User: What surface does the binder cover on this target, the ribonuclease VapC from an Anaerolineae bacterium?
Target: MTVLVDTSLLLAYAFARDSNHTAASKAVRASSGDTRIVPAPVLTELFYMVMVRLNYERAIQVFASTRAAFEIAALTESDMVRMQAIMEQYRDARFDYTDTAIMAVSERLNVTKILTFDHRDFSIFRPRHCNFLELLP
Starting binder: EEKVTPKQLDRYLDIIEEFVKEIAEEDESFAVKVNFTLAQMTPNQVKALAEVVLENAGLPLKERIRRFREKYEEIAEEVERRKQ

Co-folded model of the target and the binder:
């Protein structure tokens, strides 16, 4: 099985004092046999947030560890075209760049499951490849 | 050699996670480091780390963290070697 992983899940996993940490840890455990895909913008956000909240050395380690434990998906030009279309279609939702990247990559890779705590934004989106994205935990 | 069952692995991870919350109170940076290494550990490596937590449960917190760090660093080196 293949899943996409967003920034909110990875930050909660990183920080043991996060109120969602236990849920994030269990989601990471439950997906250990899956292909776990991190779109590149998610890695960018993770690196930045670890650097700001802790330090550069830890951000380096988290960057390297994420690349080792998860598959990183680069954005293609077709993803970016699709992201812009999603932004324009859903102007009122005000999806950020990373949200639309996950949405576009999910369609391109035919992935229907997202590990995220940001259920509101992803539940608004109506994907082309399935009836709805399954949002976990 | 006995295999770590999925249920045992889950219990070992619970043990480690609870101790990492204590570590985070004193060294949040190290706690983050551990969390991201755990995803790359084999079941036997997880078991070994959890056993250090259990074996040292009666010691002062600083000593428990020191012994945990020693075992963690040994495992982290093994994890890095696999990536090469």
């Amino acid at each position: 099985m293949t899943v996409l992983v967003d920034t909110s899940l990875l930050l909660a996993y990183a920080f043991a004092r996060d109120s969602n940490h236990t849920a994030a840890s269990k989601a990471v455990r439950a997906s250990s046999g899956d292909t776990r895909i991190v779109p590149a913008p998610v890695l960018t956000e993770l690196f930045y947030m670890v650097m700001v909240r802790l330090n550069y050395e830890r951000a380096i380690q988290v960057f390297a560890s994420t690349r080792a434990a998860f598959e990183i998906a680069a954005l293609t030009e077709s993803d970016m075209v699709r992201m812009q279309a999603i932004m324009e279609q859903y102007r009122d939702a005000r999806f950020d760049y990373t949200d639309t990247a996950i949405m576009a990559v999910s369609e391109r890779l035919n992935v229907t499951k997202i590990l995220t705590f940001d259920h509101r934004d992803f539940s608004i989106f109506r994907p082309r490849h399935c009836n709805f994205l399954e949002l976990l935990p | 050699e006995e295999k770590v069952t999925p249920k045992q692995l889950d219990r070992y991870l619970d043990i480690i996670e609870e101790f990492v919350k204590e570590i985070a109170e004193e060294d949040e940076s190290f706690a983050v480091k551990v969390n991201f290494t755990l995803a790359q550990m084999t079941p036997n490596q997880v078991k070994a780390l959890a056993e250090v937590v259990l074996e040292n449960a009666g010691l002062p917190l600083k000593e428990r963290i020191r012994r945990f760090r020693e075992k963690y660093e040994e495992i982290a080196e093994e994890v890095e070697r696999r990536k090469q």

Reply: It covers a mostly helical face. Target residues Y13, A14, F15, L54 and V62 form a nonpolar patch under binder helix 2, bordered by R17, R58 and Q61. Binder helix 1 lies along a polar stretch that includes the target's H21, T22, K26 and R29. All structures and outcomes here come from computation, with no measurement behind them.

User: The first trial pairs D10->E with A24->L in helix 1. D10 forms a salt bridge with the target's R29, and A24 only grazes target A16 and R17. How does it fare?

Reply: The pair is predicted to be severely damaging. No reliable pose emerges, so there are no new contacts to read. A longer acid could misplace the charge, or leucine could crowd the target's loop, but the effects cannot be separated.

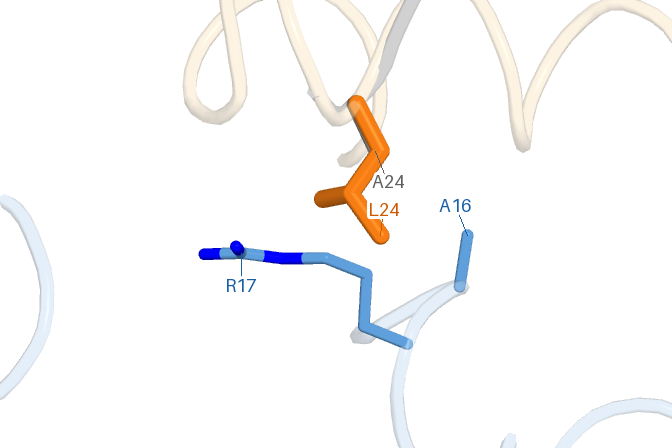
A24->L near target A16 and R17, with the variant laid onto the earlier pose, the old side chain gray, the new one orange and target residues blue. Dashes in these pictures mark polar contacts in a single prediction; a bond that most other predictions lack is treated as absent in the text.

User: What about D10->Y with F36->Y? D10 pairs with target R29, while F36 rests against target Y13, A14, L46, V62 and S65.

Reply: This is a large predicted loss, again without a trustworthy pose. One swap removes a charge and the other brings a hydroxyl into mostly nonpolar surroundings. Either could be costly.

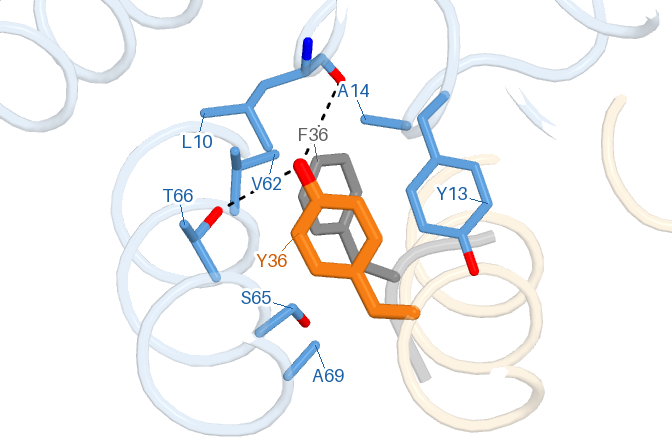
F36->Y among target residues including Y13, A14, V62 and S65.

User: In helix 2, S29 hydrogen-bonds to target R58 through both side chain and backbone. What does S29->G do?

Reply: It is inferior by the score. Only the backbone bond survives, binder V32 and K33 slip off R58, and binder D14 loses its salt bridge with target K26. The missing hydroxyl probably matters, and glycine may also loosen the helix.

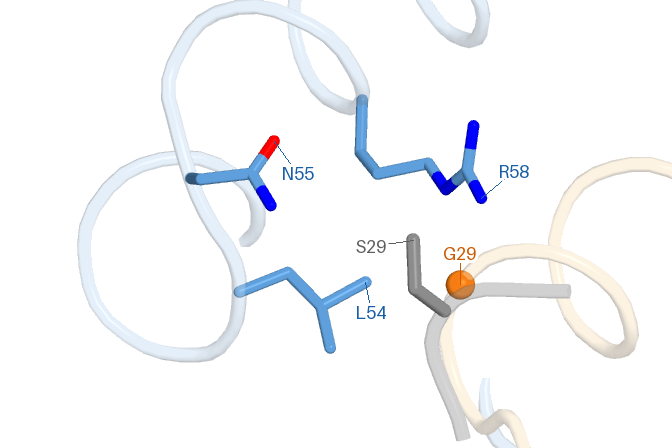
S29->G beside target L54, N55 and R58.

User: Its neighbor E28 lies against target F15 and L54 and forms a salt bridge with target R17. And with E28->R?

Reply: The predicted effect is strongly negative. Arginine keeps the packing but loses the salt bridge. Binder E25 pairs with R17 instead, and binder S29 shifts toward target Q61. A positive charge probably sits poorly between the target's R17 and R58.

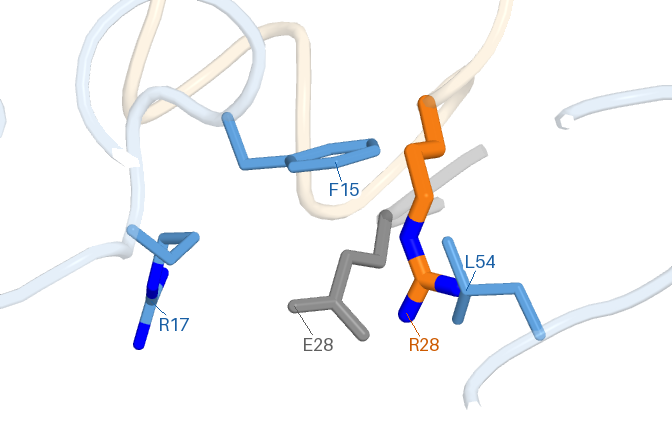
E28->R with target F15, R17 and L54.

User: K33 packs against target R58 and Q61, close to the like charge of R58, and its backbone bonds to Q61. How does K33->W compare?

Reply: It is predicted to be damaging. Tryptophan touches the same residues and removes the charge repulsion, but the backbone bond disappears. Lysine's slim, flexible chain may fit this edge better than a rigid ring.

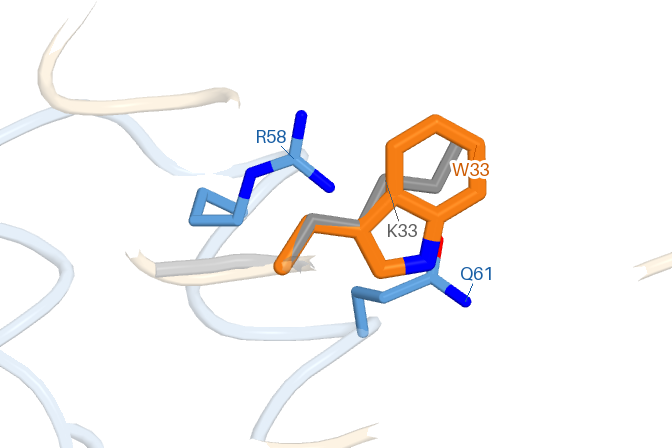
K33->W next to target R58 and Q61.

User: Q40, further along helix 2, only brushes target S65, A68 and A69. What comes of Q40->N?

Reply: The swap is predicted to be tolerated, with essentially no change, and the working design keeps Q40. Asparagine bonds to the backbone of target A69. Elsewhere, binder E28 gains a salt bridge with target R58, while binder D14 loses its bridge with target K26. Such exchanges may roughly cancel.

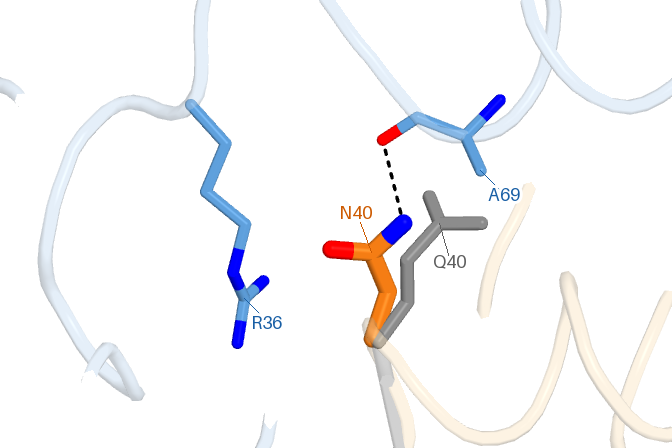
Q40->N near target R36 and A69, with the old binder laid onto the new pose.

User: Suppose E28->R comes with F36->L. That changes both the acid paired with target R17 and the ring against target Y13, A14 and V62.

Reply: The combination is far inferior by the score and yields no dependable pose. E28->R is already a large predicted loss alone, so this says little about leucine at position 36.

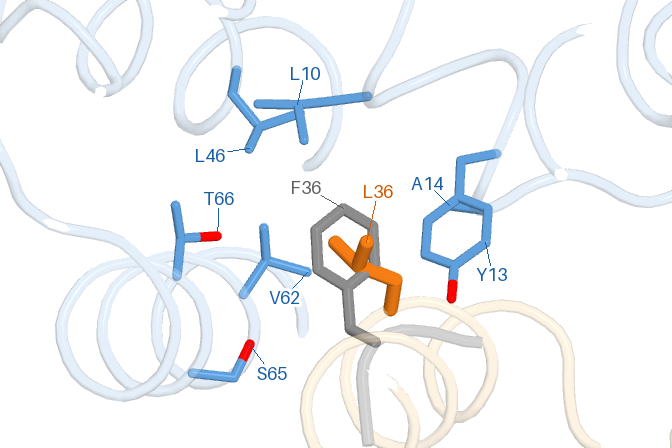
F36->L among target residues including Y13, A14, L46 and V62.

User: E28->I puts an uncharged side chain where glutamate meets target F15, L54 and R17. What happens?

Reply: A large predicted loss follows. Isoleucine touches target F15 and R58 but cannot form a salt bridge, and binder V32 loses contact with target L54. Since neutral and positive replacements both fare badly, the acid itself seems important.

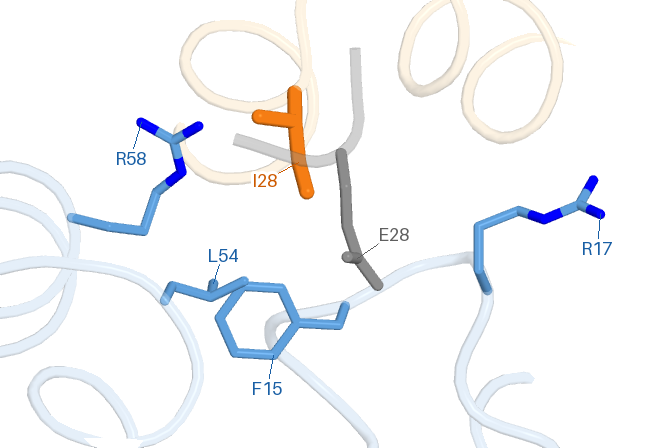
E28->I with target F15, R17, L54 and R58.

User: Next is D14->Q with F36->A. D14 forms salt bridges with target K26 and R29, and F36 covers the patch around target Y13 and V62.

Reply: Together they are predicted to be highly damaging, and the binder finds no convincing placement. Glutamine gives up the charge and alanine presumably leaves a hollow, but their shares of the loss are unknown.

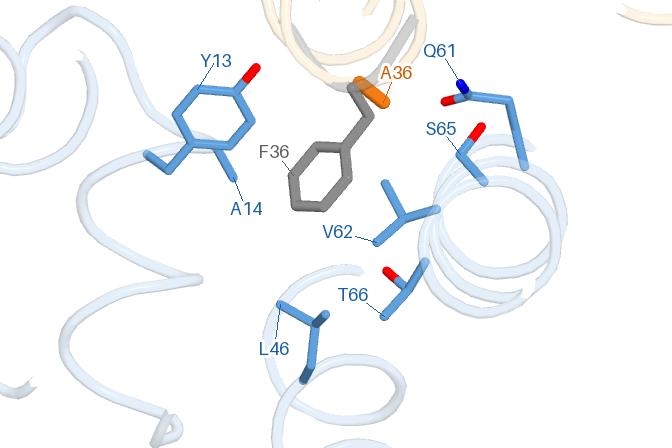
F36->A near target Y13, A14, L46 and V62, with the variant laid onto the earlier pose.

User: N35 hydrogen-bonds with target Y13 and the backbone of target A14, while A39 lightly touches target Y13 and A69. What about N35->Y with A39->G?

Reply: The predicted effect is sharply negative, with no pose firm enough to interpret. Tyrosine may be too bulky so close to the target's backbone, or glycine may weaken helix 2.

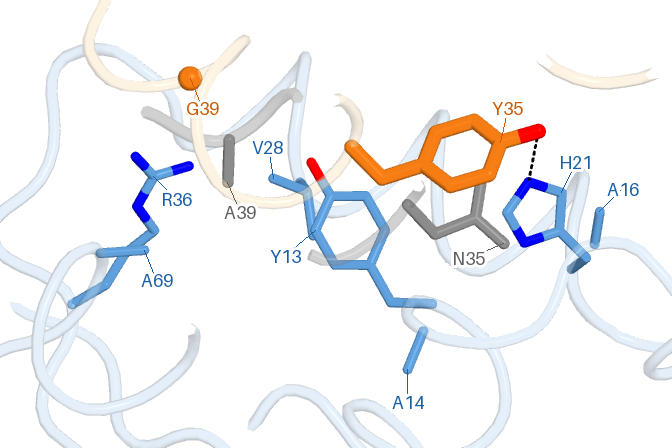
N35->Y and A39->G near target Y13, A14, R36 and A69.

User: Back at K33, with its packing on target R58 and Q61 and its backbone bond to Q61, what does K33->I give?

Reply: It gives a predicted loss. Isoleucine keeps the packing but, like tryptophan, loses the backbone bond, and binder V32 comes away from R58. Both replacements may disturb how the helix sits against Q61, outweighing any relief from repulsion.

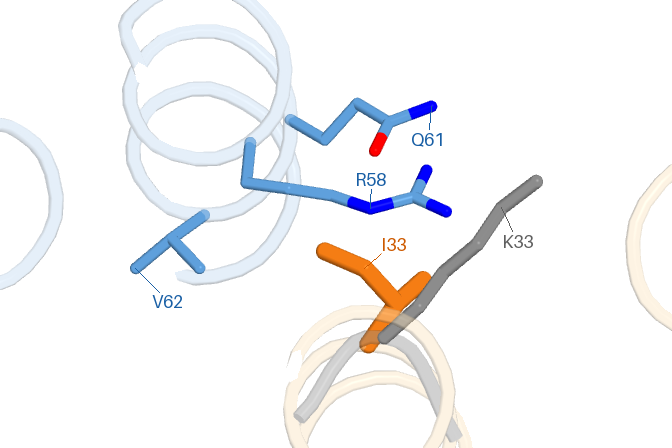
K33->I beside target R58, Q61 and V62.

User: V32 sits against target A14, F15, L54 and R58. How does V32->I do?

Reply: It is predicted to be advantageous, and I32 enters the working design. Isoleucine keeps F15 and R58, trading A14 and L54 for target Q61 and V62. Its extra carbon probably fills the space better. Binder E28 also switches its salt bridge from target R17 to R58.

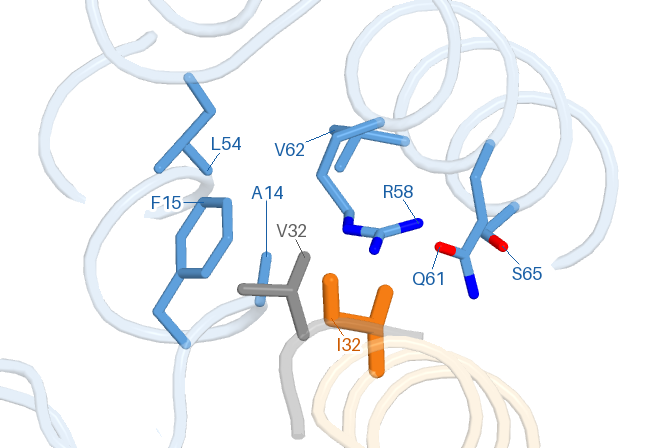
V32->I among target residues including F15, R58, Q61 and V62.

User: On that design, take E25->Q with E28->K. E25 leans on target R17, and E28 now touches target F15 and pairs with R58.

Reply: This is far inferior to the working design by the score. Q25 hardly reaches R17, and K28 lies against R58 without the salt bridge or the F15 contact. The swaps are not separated, but the result fits the earlier signs that position 28 needs an acid.

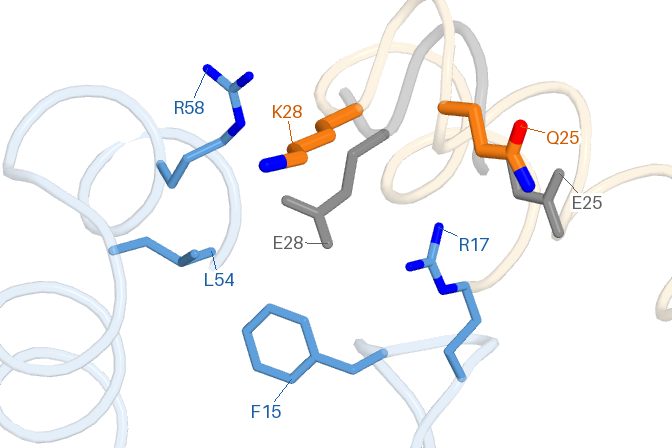
E25->Q and E28->K near target F15, R17, L54 and R58.

User: What about I32->N with N35->S? I32 contacts target F15, R58, Q61 and V62, and N35 bonds with target Y13 and A14.

Reply: The pair brings a large predicted loss. N32 hydrogen-bonds to target Q61 and the backbone of A14, but the isoleucine's packing is gone. S35 rests against target Y13 and keeps a backbone bond to it. Hydrogen bonds may be poor compensation for nonpolar packing at 32, though this trial cannot assign the blame.

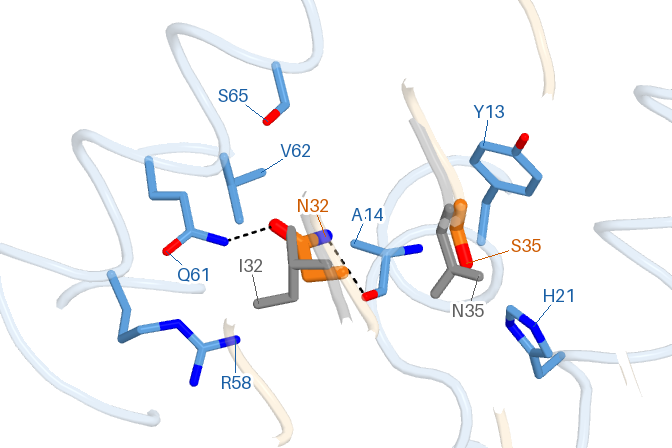
I32->N and N35->S near target Y13, A14, Q61 and V62.

User: Another trial combines L13->Y with N35->S. Binder L13 lies against target R29, and N35 has its bonds to target Y13 and A14.

Reply: This variant is superior by the score, and both swaps join I32 in the working design. The binder's new Y13 packs against R29, where a ring may offer arginine a broader surface. S35 again rests on the target's Y13, and binder E17 moves from target T22 to bond with H21 and S25. Neither swap can take sole credit, but serine's presence here suggests that I32->N drives the previous loss.

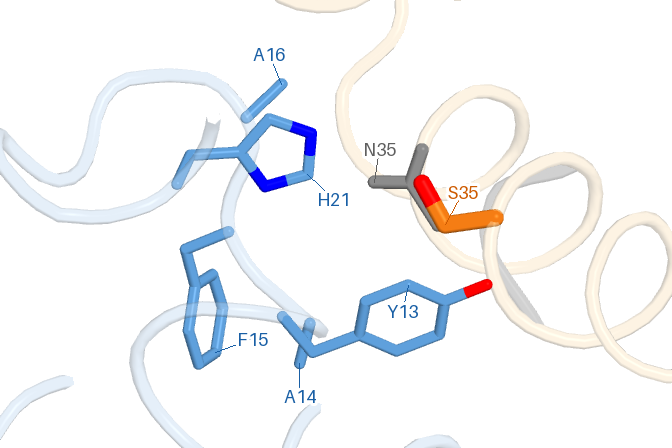
N35->S beside target Y13, A14 and H21.

User: Binder E17 now bonds to target H21 and S25 and packs against S25. What does E17->D do?

Reply: It is predicted to be tolerated, scoring about the same, so E17 stays. Aspartate gives up those contacts for a salt bridge with target R29. This polar stretch seems to accommodate either acid.

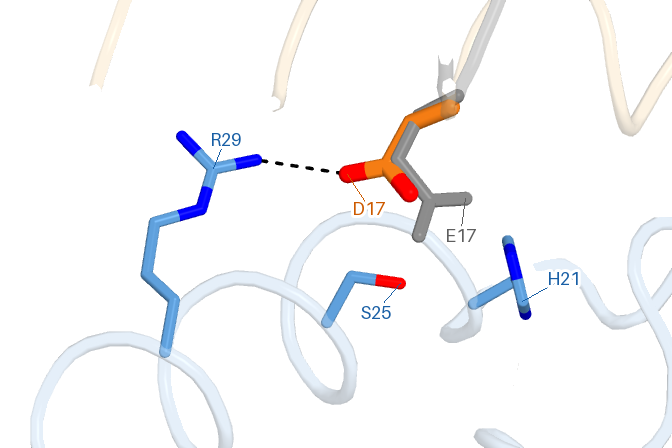
E17->D with target H21, S25 and R29.

User: Which design comes out best overall?

Reply: The one carrying V32->I, L13->Y and N35->S. It is far superior to the start by the score, and its modelled interface is confident.
Final binder: EEKVTPKQLDRYYDIIEEFVKEIAEEDESFAIKVSFTLAQMTPNQVKALAEVVLENAGLPLKERIRRFREKYEEIAEEVERRKQ

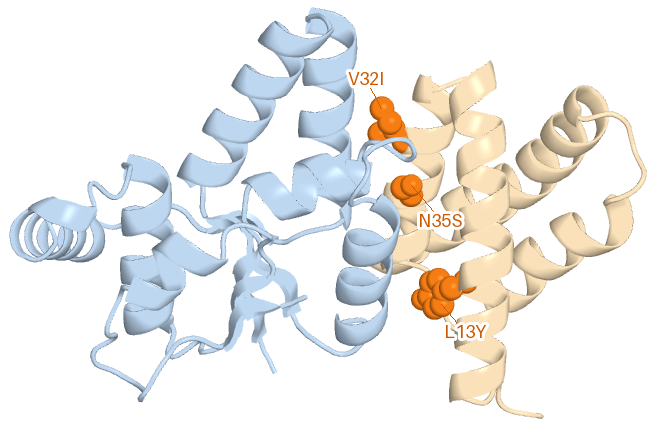
The whole final complex, with the target pale blue, the binder pale orange and side chains that differ from the start as orange spheres.

User: So what does this target want from a binder?

Reply: The predictions favor nonpolar packing from helix 2, flanked by acids that meet the target's arginines. Binder position 32 suits isoleucine against target F15 and V62, and position 28 needs an acid near target R17 and R58. S29 and K33 are worth keeping beside target R58 and Q61. Binder F36 covers target Y13 and A14, and every variant replacing it fares badly, although it is never changed alone.

On helix 1, the favored design surrounds target R29 with D10, D14 and a tyrosine at 13, whose predicted benefit comes paired with a small serine at 35. Position 17 accepts either acid, and position 40 either amide. The predictions argue against a positive or nonpolar residue at 28, glycine at 29, tryptophan or isoleucine at 33, and probably a polar side chain at 32.